The starting design is an 86-residue minibinder that lays its strands and first helix against an RHS repeat domain-containing protein from Pseudomonas. All structures and outcomes here are unverified predictions from a model, not measurements.

Target sequence: GGAKRYRYDDLGRQIAREDEQGALTQYQWDSVGRLIRIVLPGGATREYSYNPYGKITAERDERGHVTRYEYADGLHLISRRLNADGTQVNYRYDNARLLLTEIENEVGETYRLNYHPNGLIQQEIG

Starting binder: MEKLSDNYYVQVKYKPEMNFVLIQLVDANGKLLESFLSTDPDLIFYFFGEIKQAVRKIVKDEKEREEILKKLDEIEERVLRKIEER

Folding the sequences together gives this model.
């Protein structure tokens, strides 16, 4: 079909996207350039909250379910996701490069990543 | 992890079965420069926008910067297309 189309505000931030079928998604931004709301085709919304460092702390989906994020002390890297149903996911990083090395899911299962010295992923084990 | 230039790389991981998307900007020494993680793939365009801003601040060589920004646009388009196909 049709083409994808994009609209931007005066600061160059995307405020609308139209897919090839004509479905319109809209984006709302706060005064410092952080994305705070997506309006989906049909009018449902997703909302986002941030800490003073601009890192996401909460996501509210179109059904009203809220996901929250905790950060490792001083690193501004997500250490834990708190799901709306009370379960959680834990994230771990190497100390030297701060690359993600482990995701522990809600039932304690782990997904591990190893990296070459240049940072390319060498192995994924999960 | 994809090479942007001799000096910079980007890692993009989208694992819907694990309910996460991760985008990280890394230098050639493996040092993390920027990182974004979320459950919501609709934030990917926002994360790429933030990565491009970081590149504009960090990469001083104009030719390398333009090469990296162009590559990031290509990677973003490919990632978003794959997500739409799911």

The binder's strands cover a hydrophobic stretch that includes target Leu99, Leu100, Ile103 and Tyr111. Binder Ser38, Thr39 and Asp40 hydrogen-bond to target Glu59, Tyr69 and Tyr48, respectively, while the first helix rests on target Tyr27, Trp29 and Leu35. Each variant is compared with the best design so far, the incumbent.

The first swap is E2L, in the binder's first strand, where Glu2 only grazes target Leu120. It is predicted to leave a far poorer binder, with no reliable bound structure. So slight a contact doesn't explain the loss.

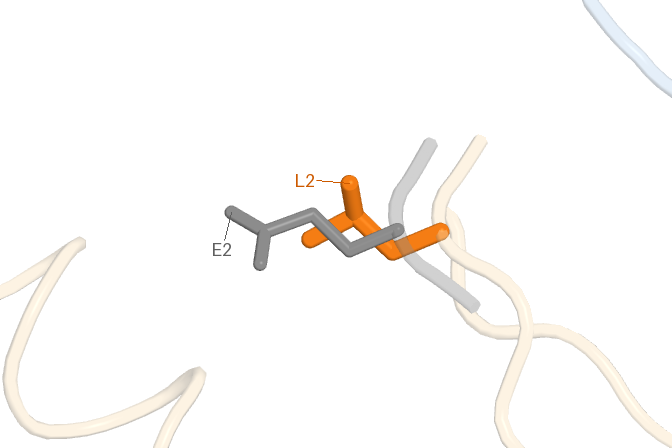
E2L, with no target residue near enough to draw; close-ups show old side chains in gray, new ones in orange and target residues in blue. The close-ups each come from a single predicted structure, whose polar contacts are dashed; only those that persist from model to model count as bonds in the text.

Next come S38E, L43Y and Y46L. Ser38 hydrogen-bonds to target Glu59, while on the helix Leu43 meets target Tyr48 and Tyr46 covers target Trp29, Arg34 and Leu35. Together they produce much looser predicted binding, and the model cannot place the binder. An acid facing Glu59 could be repelled, but the helix swaps may matter as much.

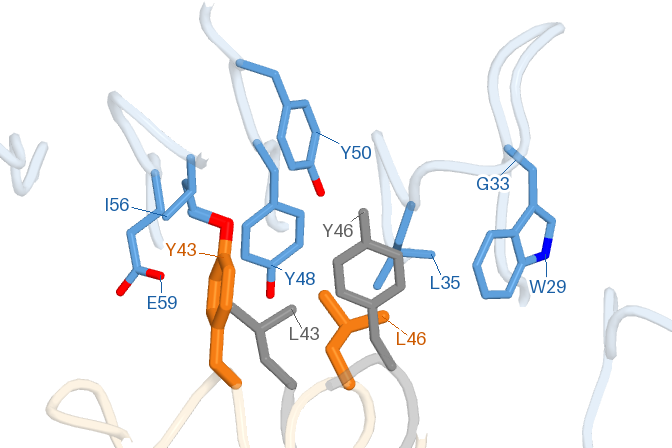
L43Y and Y46L near target Trp29, Leu35 and Tyr48.

Another variant combines L32E, D42S, F45M and E50Y. Loop residue Leu32 contacts target Leu77 and Leu98 and pairs backbones with Arg97. On the helix, Asp42 salt-bridges target Arg46, Phe45 covers target Tyr27, Trp29 and Leu35, and Glu50 skims target Gly33. The set confers diminished binding in the model. The backbone pairing and salt bridge vanish, Met45 keeps only Tyr27, and Tyr50 hardly reaches target Tyr53. Those losses probably outweigh a new hydrogen bond from binder Tyr46 to target Gly54.

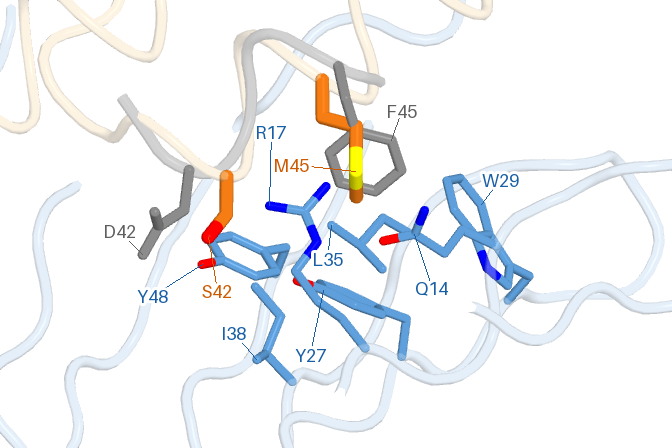
F45M and D42S beside target Tyr27, Trp29, Leu35 and Ile38.

Now take N19M, L37R and D40E. Asn19's backbone bonds to target Arg81, Leu37 in the fourth strand sits against target Ile78 and Tyr91, and Asp40 engages target Arg46 and Tyr48. The model expects binding to fall steeply and finds no dependable arrangement. Burying arginine in a hydrophobic spot is a plausible cause, though it isn't tested alone.

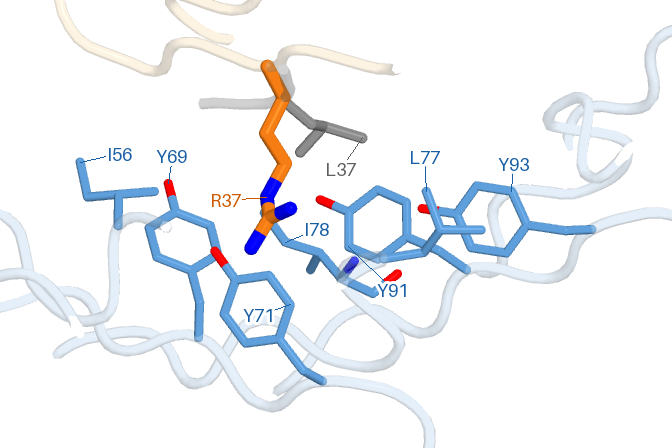
L37R, overlaid on the incumbent's pose, near target Ile78, Tyr91 and Tyr93.

F20W enlarges a third-strand ring that lies on target Ile103. Computed binding is much weaker, with no settled position on the target. The bulkier indole may not fit where phenylalanine does.

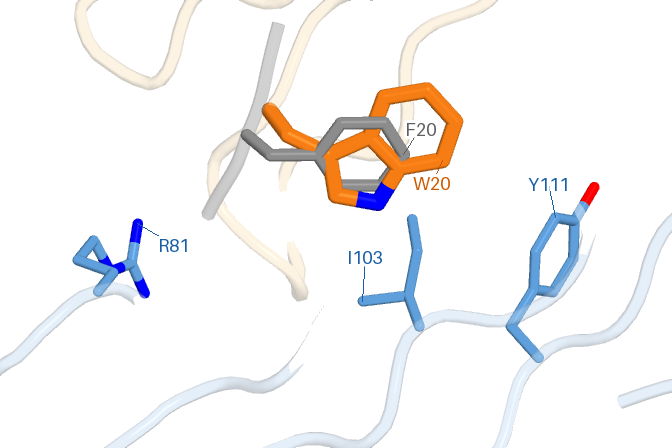
F20W among target Arg81, Ile103 and Tyr111.

M18V, L43A and F45I all shrink hydrophobic side chains. Loop residue Met18 touches target Ile103 and Tyr111, Leu43 touches target Tyr48, and Phe45 covers the target's Tyr27 patch. On this prediction, binding would be far weaker, and no convincing complex forms. Losing packing at several sites at once may be too much.

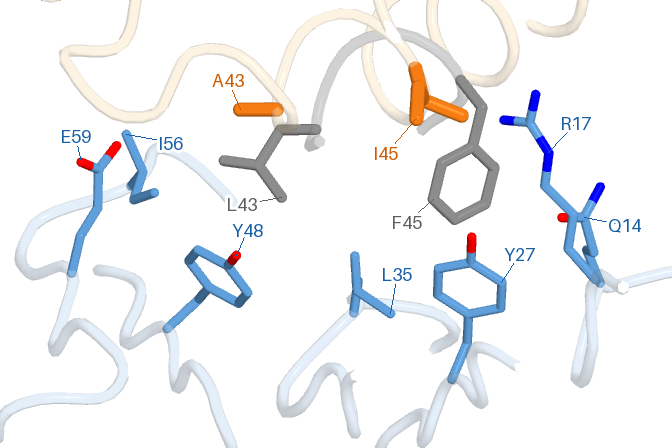
F45I and L43A, overlaid on the incumbent's pose, near target Tyr27, Leu35 and Tyr48.

S35R changes a fourth-strand serine that just brushes target Lys55 and Leu77. It is predicted to leave a much poorer binder, without a trustworthy docking. A long, positive side chain could be crowded here or repelled by Lys55.

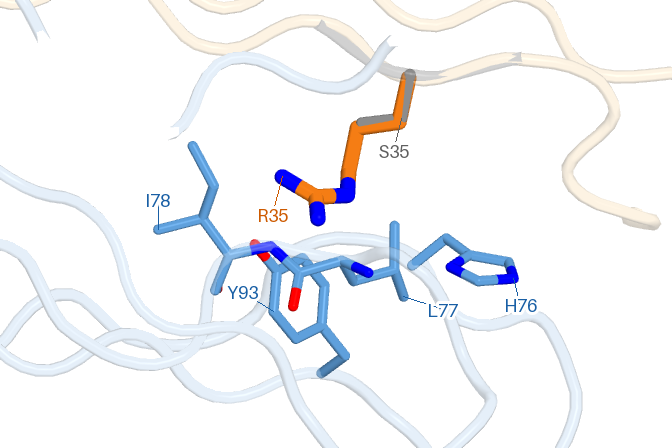
S35R, overlaid on the incumbent's pose, near target His76, Leu77, Ile78 and Tyr93.

K15M, L37I, D42E and F45I arrive together. Second-strand Lys15 rests on target Tyr111 and salt-bridges Glu124, Leu37 meets target Ile78 and Tyr91, Asp42 pairs with target Arg46, and Phe45 covers the Tyr27 patch. The combination produces far looser predicted binding. With no credible complex to inspect, no one swap can be blamed.

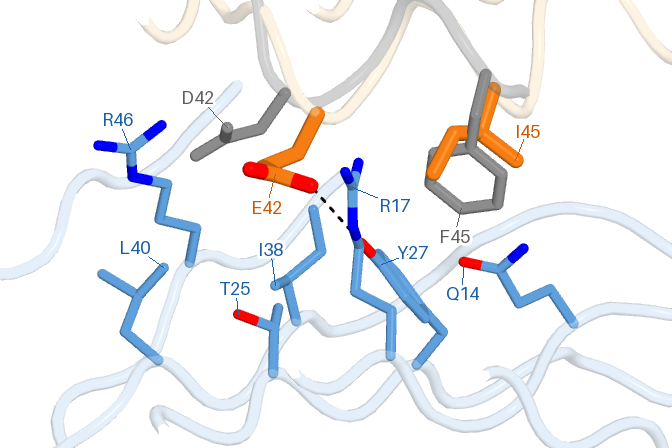
F45I and D42E near target Arg17, Tyr27, Ile38 and Arg46.

L32A trims the loop leucine that touches target Leu77 and Leu98 and pairs backbones with Arg97. It confers improved binding in the model and becomes the incumbent. Ala32 keeps the pairing and the Leu98 contact. Binder Gln24 and Gly30 gain hydrogen bonds to the backbones of target Leu98 and Asn118, and binder Phe20 reaches target Tyr91. The smaller side chain likely lets the loop settle closer.

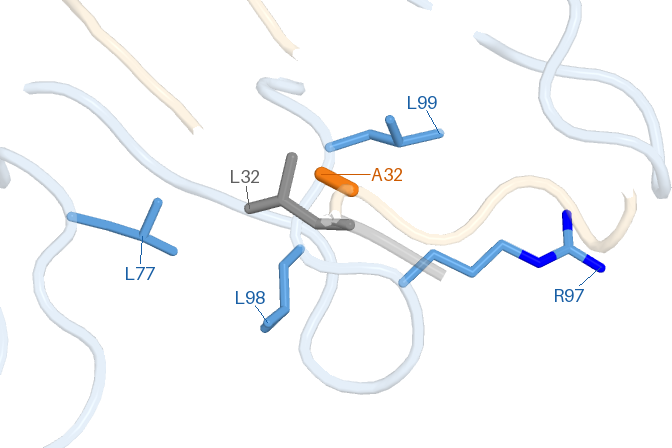
L32A beside target Leu77, Arg97, Leu98 and Leu99.

On that background come Q24E, K31Y, T39K and F45I. Third-strand Gln24 bonds to target Leu98's backbone, loop residue Lys31 lies along target Arg97, Thr39 contacts target Glu59, Tyr69 and Arg81, and Phe45 covers target Gln14, Tyr27, Trp29 and Leu35. The model expects binding to rise, and all four carry forward.

Glu24 loses its hydrogen bond, while Tyr31 stays on Arg97. Lys39 trades the Glu59 bond for packing on target Thr67, and Ile45 keeps all but Gln14. Binder Ser35 and Phe36 now engage target Lys55. Tyrosine may suit Arg97 better than a like-charged lysine does, but the credit is shared. Evidently F45I can be tolerated, despite its earlier company.

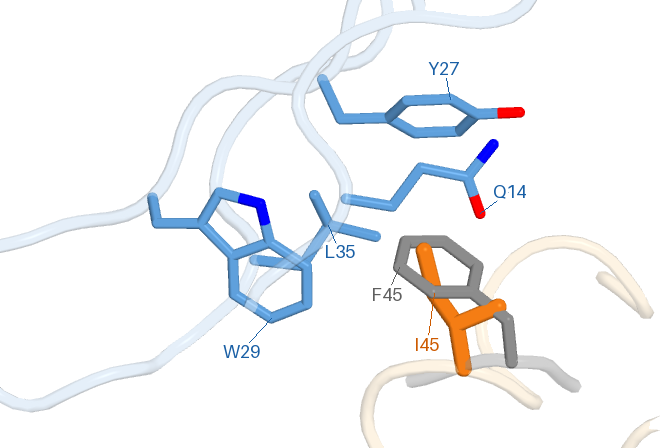
F45I against target Gln14, Tyr27, Trp29 and Leu35.

M1E, K13R and K15R alter the terminal methionine, which lies on target Tyr115 and Leu120, and two second-strand lysines that salt-bridge target Glu124. Computed binding is essentially unaltered, so the incumbent stays. Both arginines keep the bridge, Arg15 bonds to target Tyr111, and Glu1 touches target Leu120 and Ile121. Binder Ile45 loses some packing, so gains and losses may cancel.

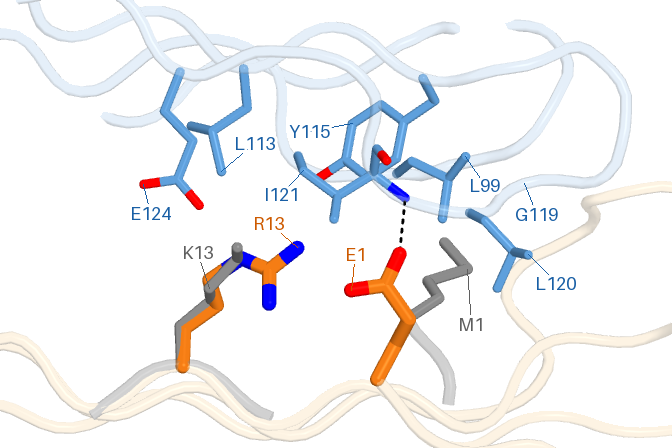
M1E and K13R near target Tyr115, Leu120, Ile121 and Glu124.

Next are K13E, M18F and V26I. Lys13 pairs with target Glu124, Met18 touches target Ile103 and Tyr111, and third-strand Val26 touches target Leu99. On this prediction, binding would be stronger, and the trio joins the incumbent. Glu13 gives up the salt bridge but bonds to target Tyr111 and meets Leu113. Phe18 spreads over target Asn105, Glu109, Thr110 and Tyr111, and Ile26 adds target Tyr115. Broader packing is a likely reason, though no swap is isolated.

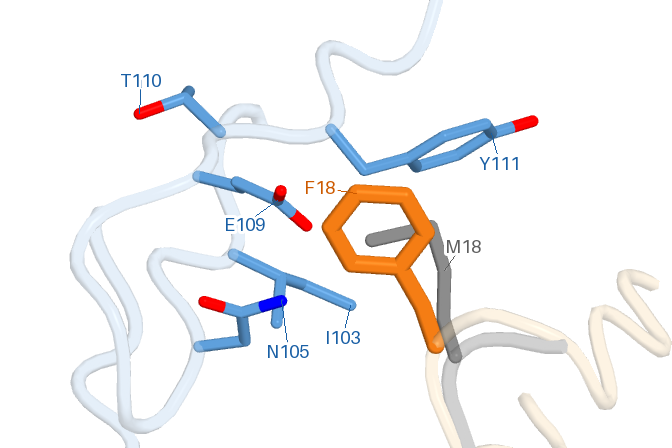
M18F among target Ile103, Asn105, Glu109, Thr110 and Tyr111.

D42E lengthens the helix acid that contacts target Ile38 and salt-bridges Arg46. It is predicted to leave the binder about unchanged and isn't kept. Glu42 stays on Ile38, switches to target Arg17 and bonds to Tyr27, apparently an even trade of one arginine for another.

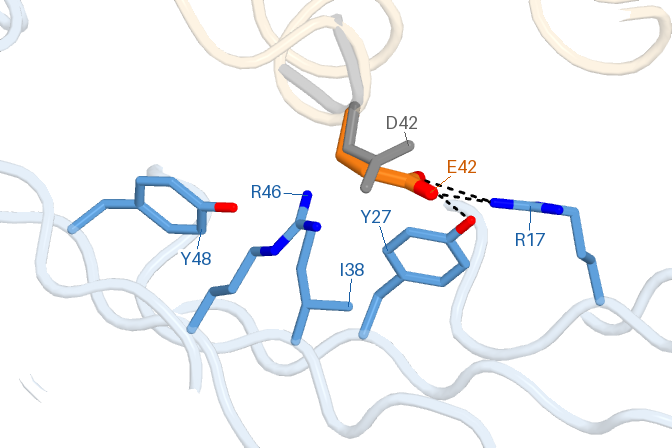
D42E near target Arg17, Tyr27, Ile38 and Arg46.

K15V, F36Y and R81E follow. Lys15 rests on target Tyr111, fourth-strand Phe36 on target Lys55, and the binder's own Arg81, in its second helix, has no lasting target contact. They produce equivalent predicted binding and are set aside. Val15 and Tyr36 keep the same partners and Glu81 finds none, which suggests position 15 can do without its charge.

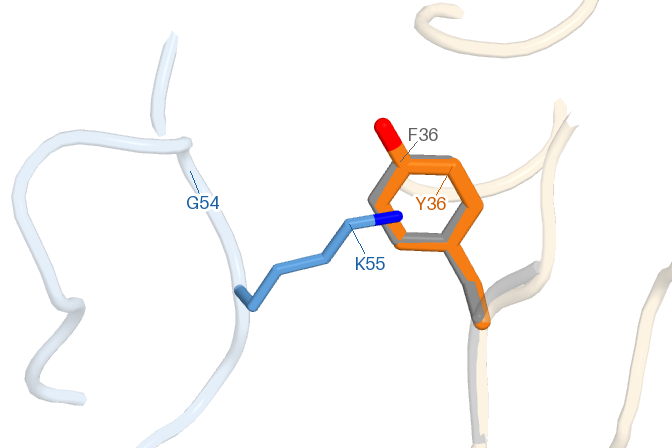
F36Y beside target Gly54 and Lys55.

Consider F18T, G30Y, F36Y and I45V. Phe18 covers the patch around target Tyr111, loop residue Gly30 skirts target Arg97 and Leu99, Phe36 lies on target Lys55, and Ile45 on target Tyr27 and Trp29. The set confers greatly diminished binding in the model. Thr18 holds no steady contact, Tyr36 slips almost off Lys55 and Val45 loses Trp29. Tyr30 gains packing on target Arg97, Asn118 and Gly119, seemingly too little to compensate.

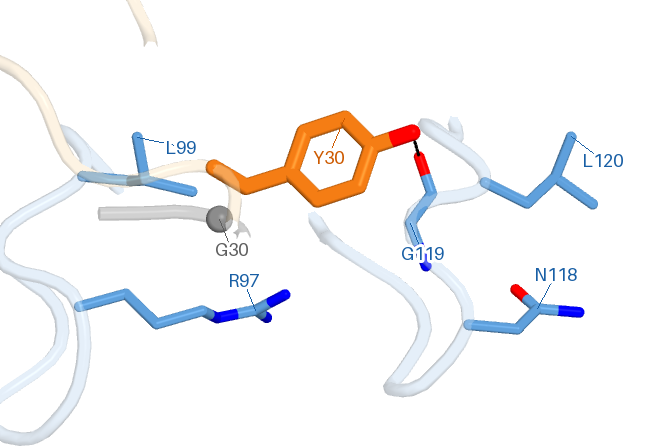
G30Y near target Arg97, Leu99, Asn118 and Gly119.

Then come Q11E, A32M, F36L and L37F. Second-strand Gln11 bonds to target Asn114's backbone and touches Tyr115, Ala32 hugs target Arg97 to Leu99, Phe36 meets target Lys55, and Leu37 contacts target Ile78, Tyr91 and Leu100. The model expects binding to fall. Met32 keeps alanine's contacts, but Glu11 shifts to target Ile121 without the bond, Leu36 leaves Lys55 and Phe37 loses Tyr91. These scattered losses probably add up.

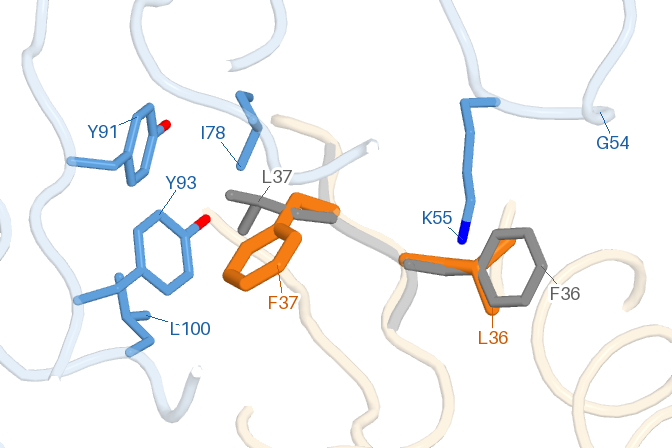
L37F and F36L near target Lys55, Ile78, Tyr91 and Leu100.

N19E comes with F36Y and R81E. Asn19's backbone bonds to target Arg81, Phe36 rests on target Lys55, and binder Arg81 stays off the interface. Computed binding is about the same, and the incumbent stands. Glu19 adds a salt bridge to target Arg81 but approaches target Glu106, so attraction and repulsion may offset. The other two swaps keep their predecessors' roles.

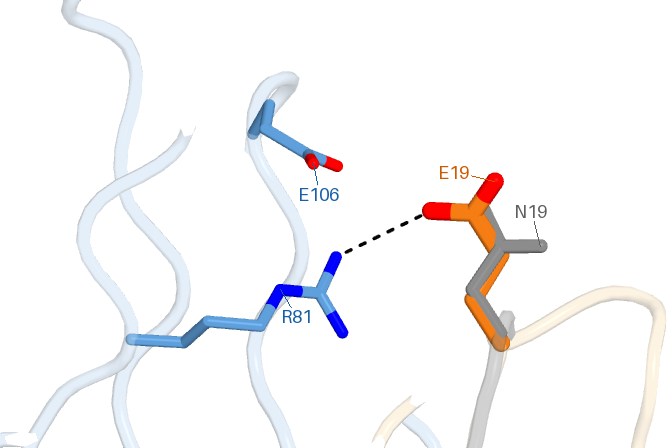
N19E near target Arg81 and Glu106.

F18T alone replaces the ring covering target Asn105, Glu109, Thr110 and Tyr111. On this prediction, binding would be far weaker, with no reliable complex. Threonine is probably too short and polar to cover the patch, and this swap could by itself account for the drop in the earlier variant containing it.

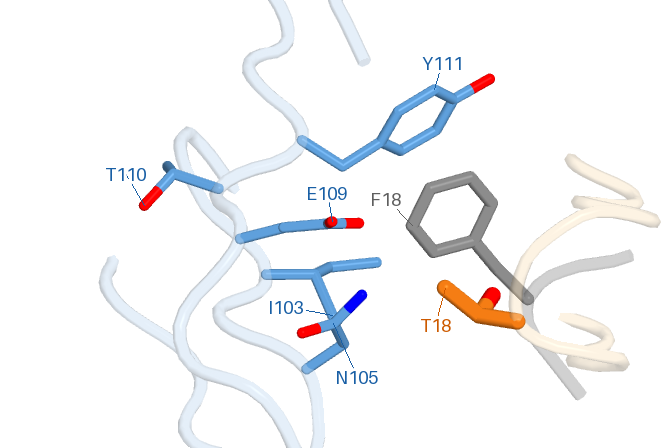
F18T among target Asn105, Glu109, Thr110 and Tyr111.

The overall best carries K13E, M18F, Q24E, V26I, K31Y, L32A, T39K and I45 in place of Phe45 (F45I). It is predicted to bind far better than the start, with a confidently modelled interface.

Final binder: MEKLSDNYYVQVEYKPEFNFVLIELIDANGYALESFLSKDPDLIIYFFGEIKQAVRKIVKDEKEREEILKKLDEIEERVLRKIEER

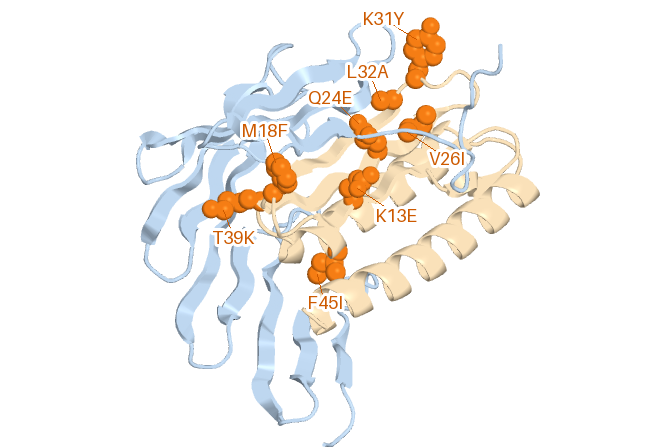
The final complex, with the target in pale blue, the binder in pale orange and side chains that differ from the start as orange spheres.

For this target, the predictions favor a large hydrophobic side chain at binder position 18 beside target Tyr111, phenylalanine at 20 on target Ile103, and alanine at 32, where the backbone pairs with target Arg97. Single swaps support those choices. Grouped swaps suggest keeping leucine at 37 against target Ile78 and Tyr91, isoleucine at 26 on target Leu99, and Leu43, Ile45 and Tyr46 over the target's Tyr27, Trp29, Leu35 and Tyr48.

Among polar contacts, the favored design keeps binder Ser38 on target Glu59 and Asp40 on target Arg46, while either acid serves at 42. Positions 15 and 19 look more forgiving, and an extra salt bridge need not improve predicted binding. The predictions argue against threonine at 18, tryptophan at 20, arginine at 35 and, for reasons the contacts don't reveal, leucine at 2.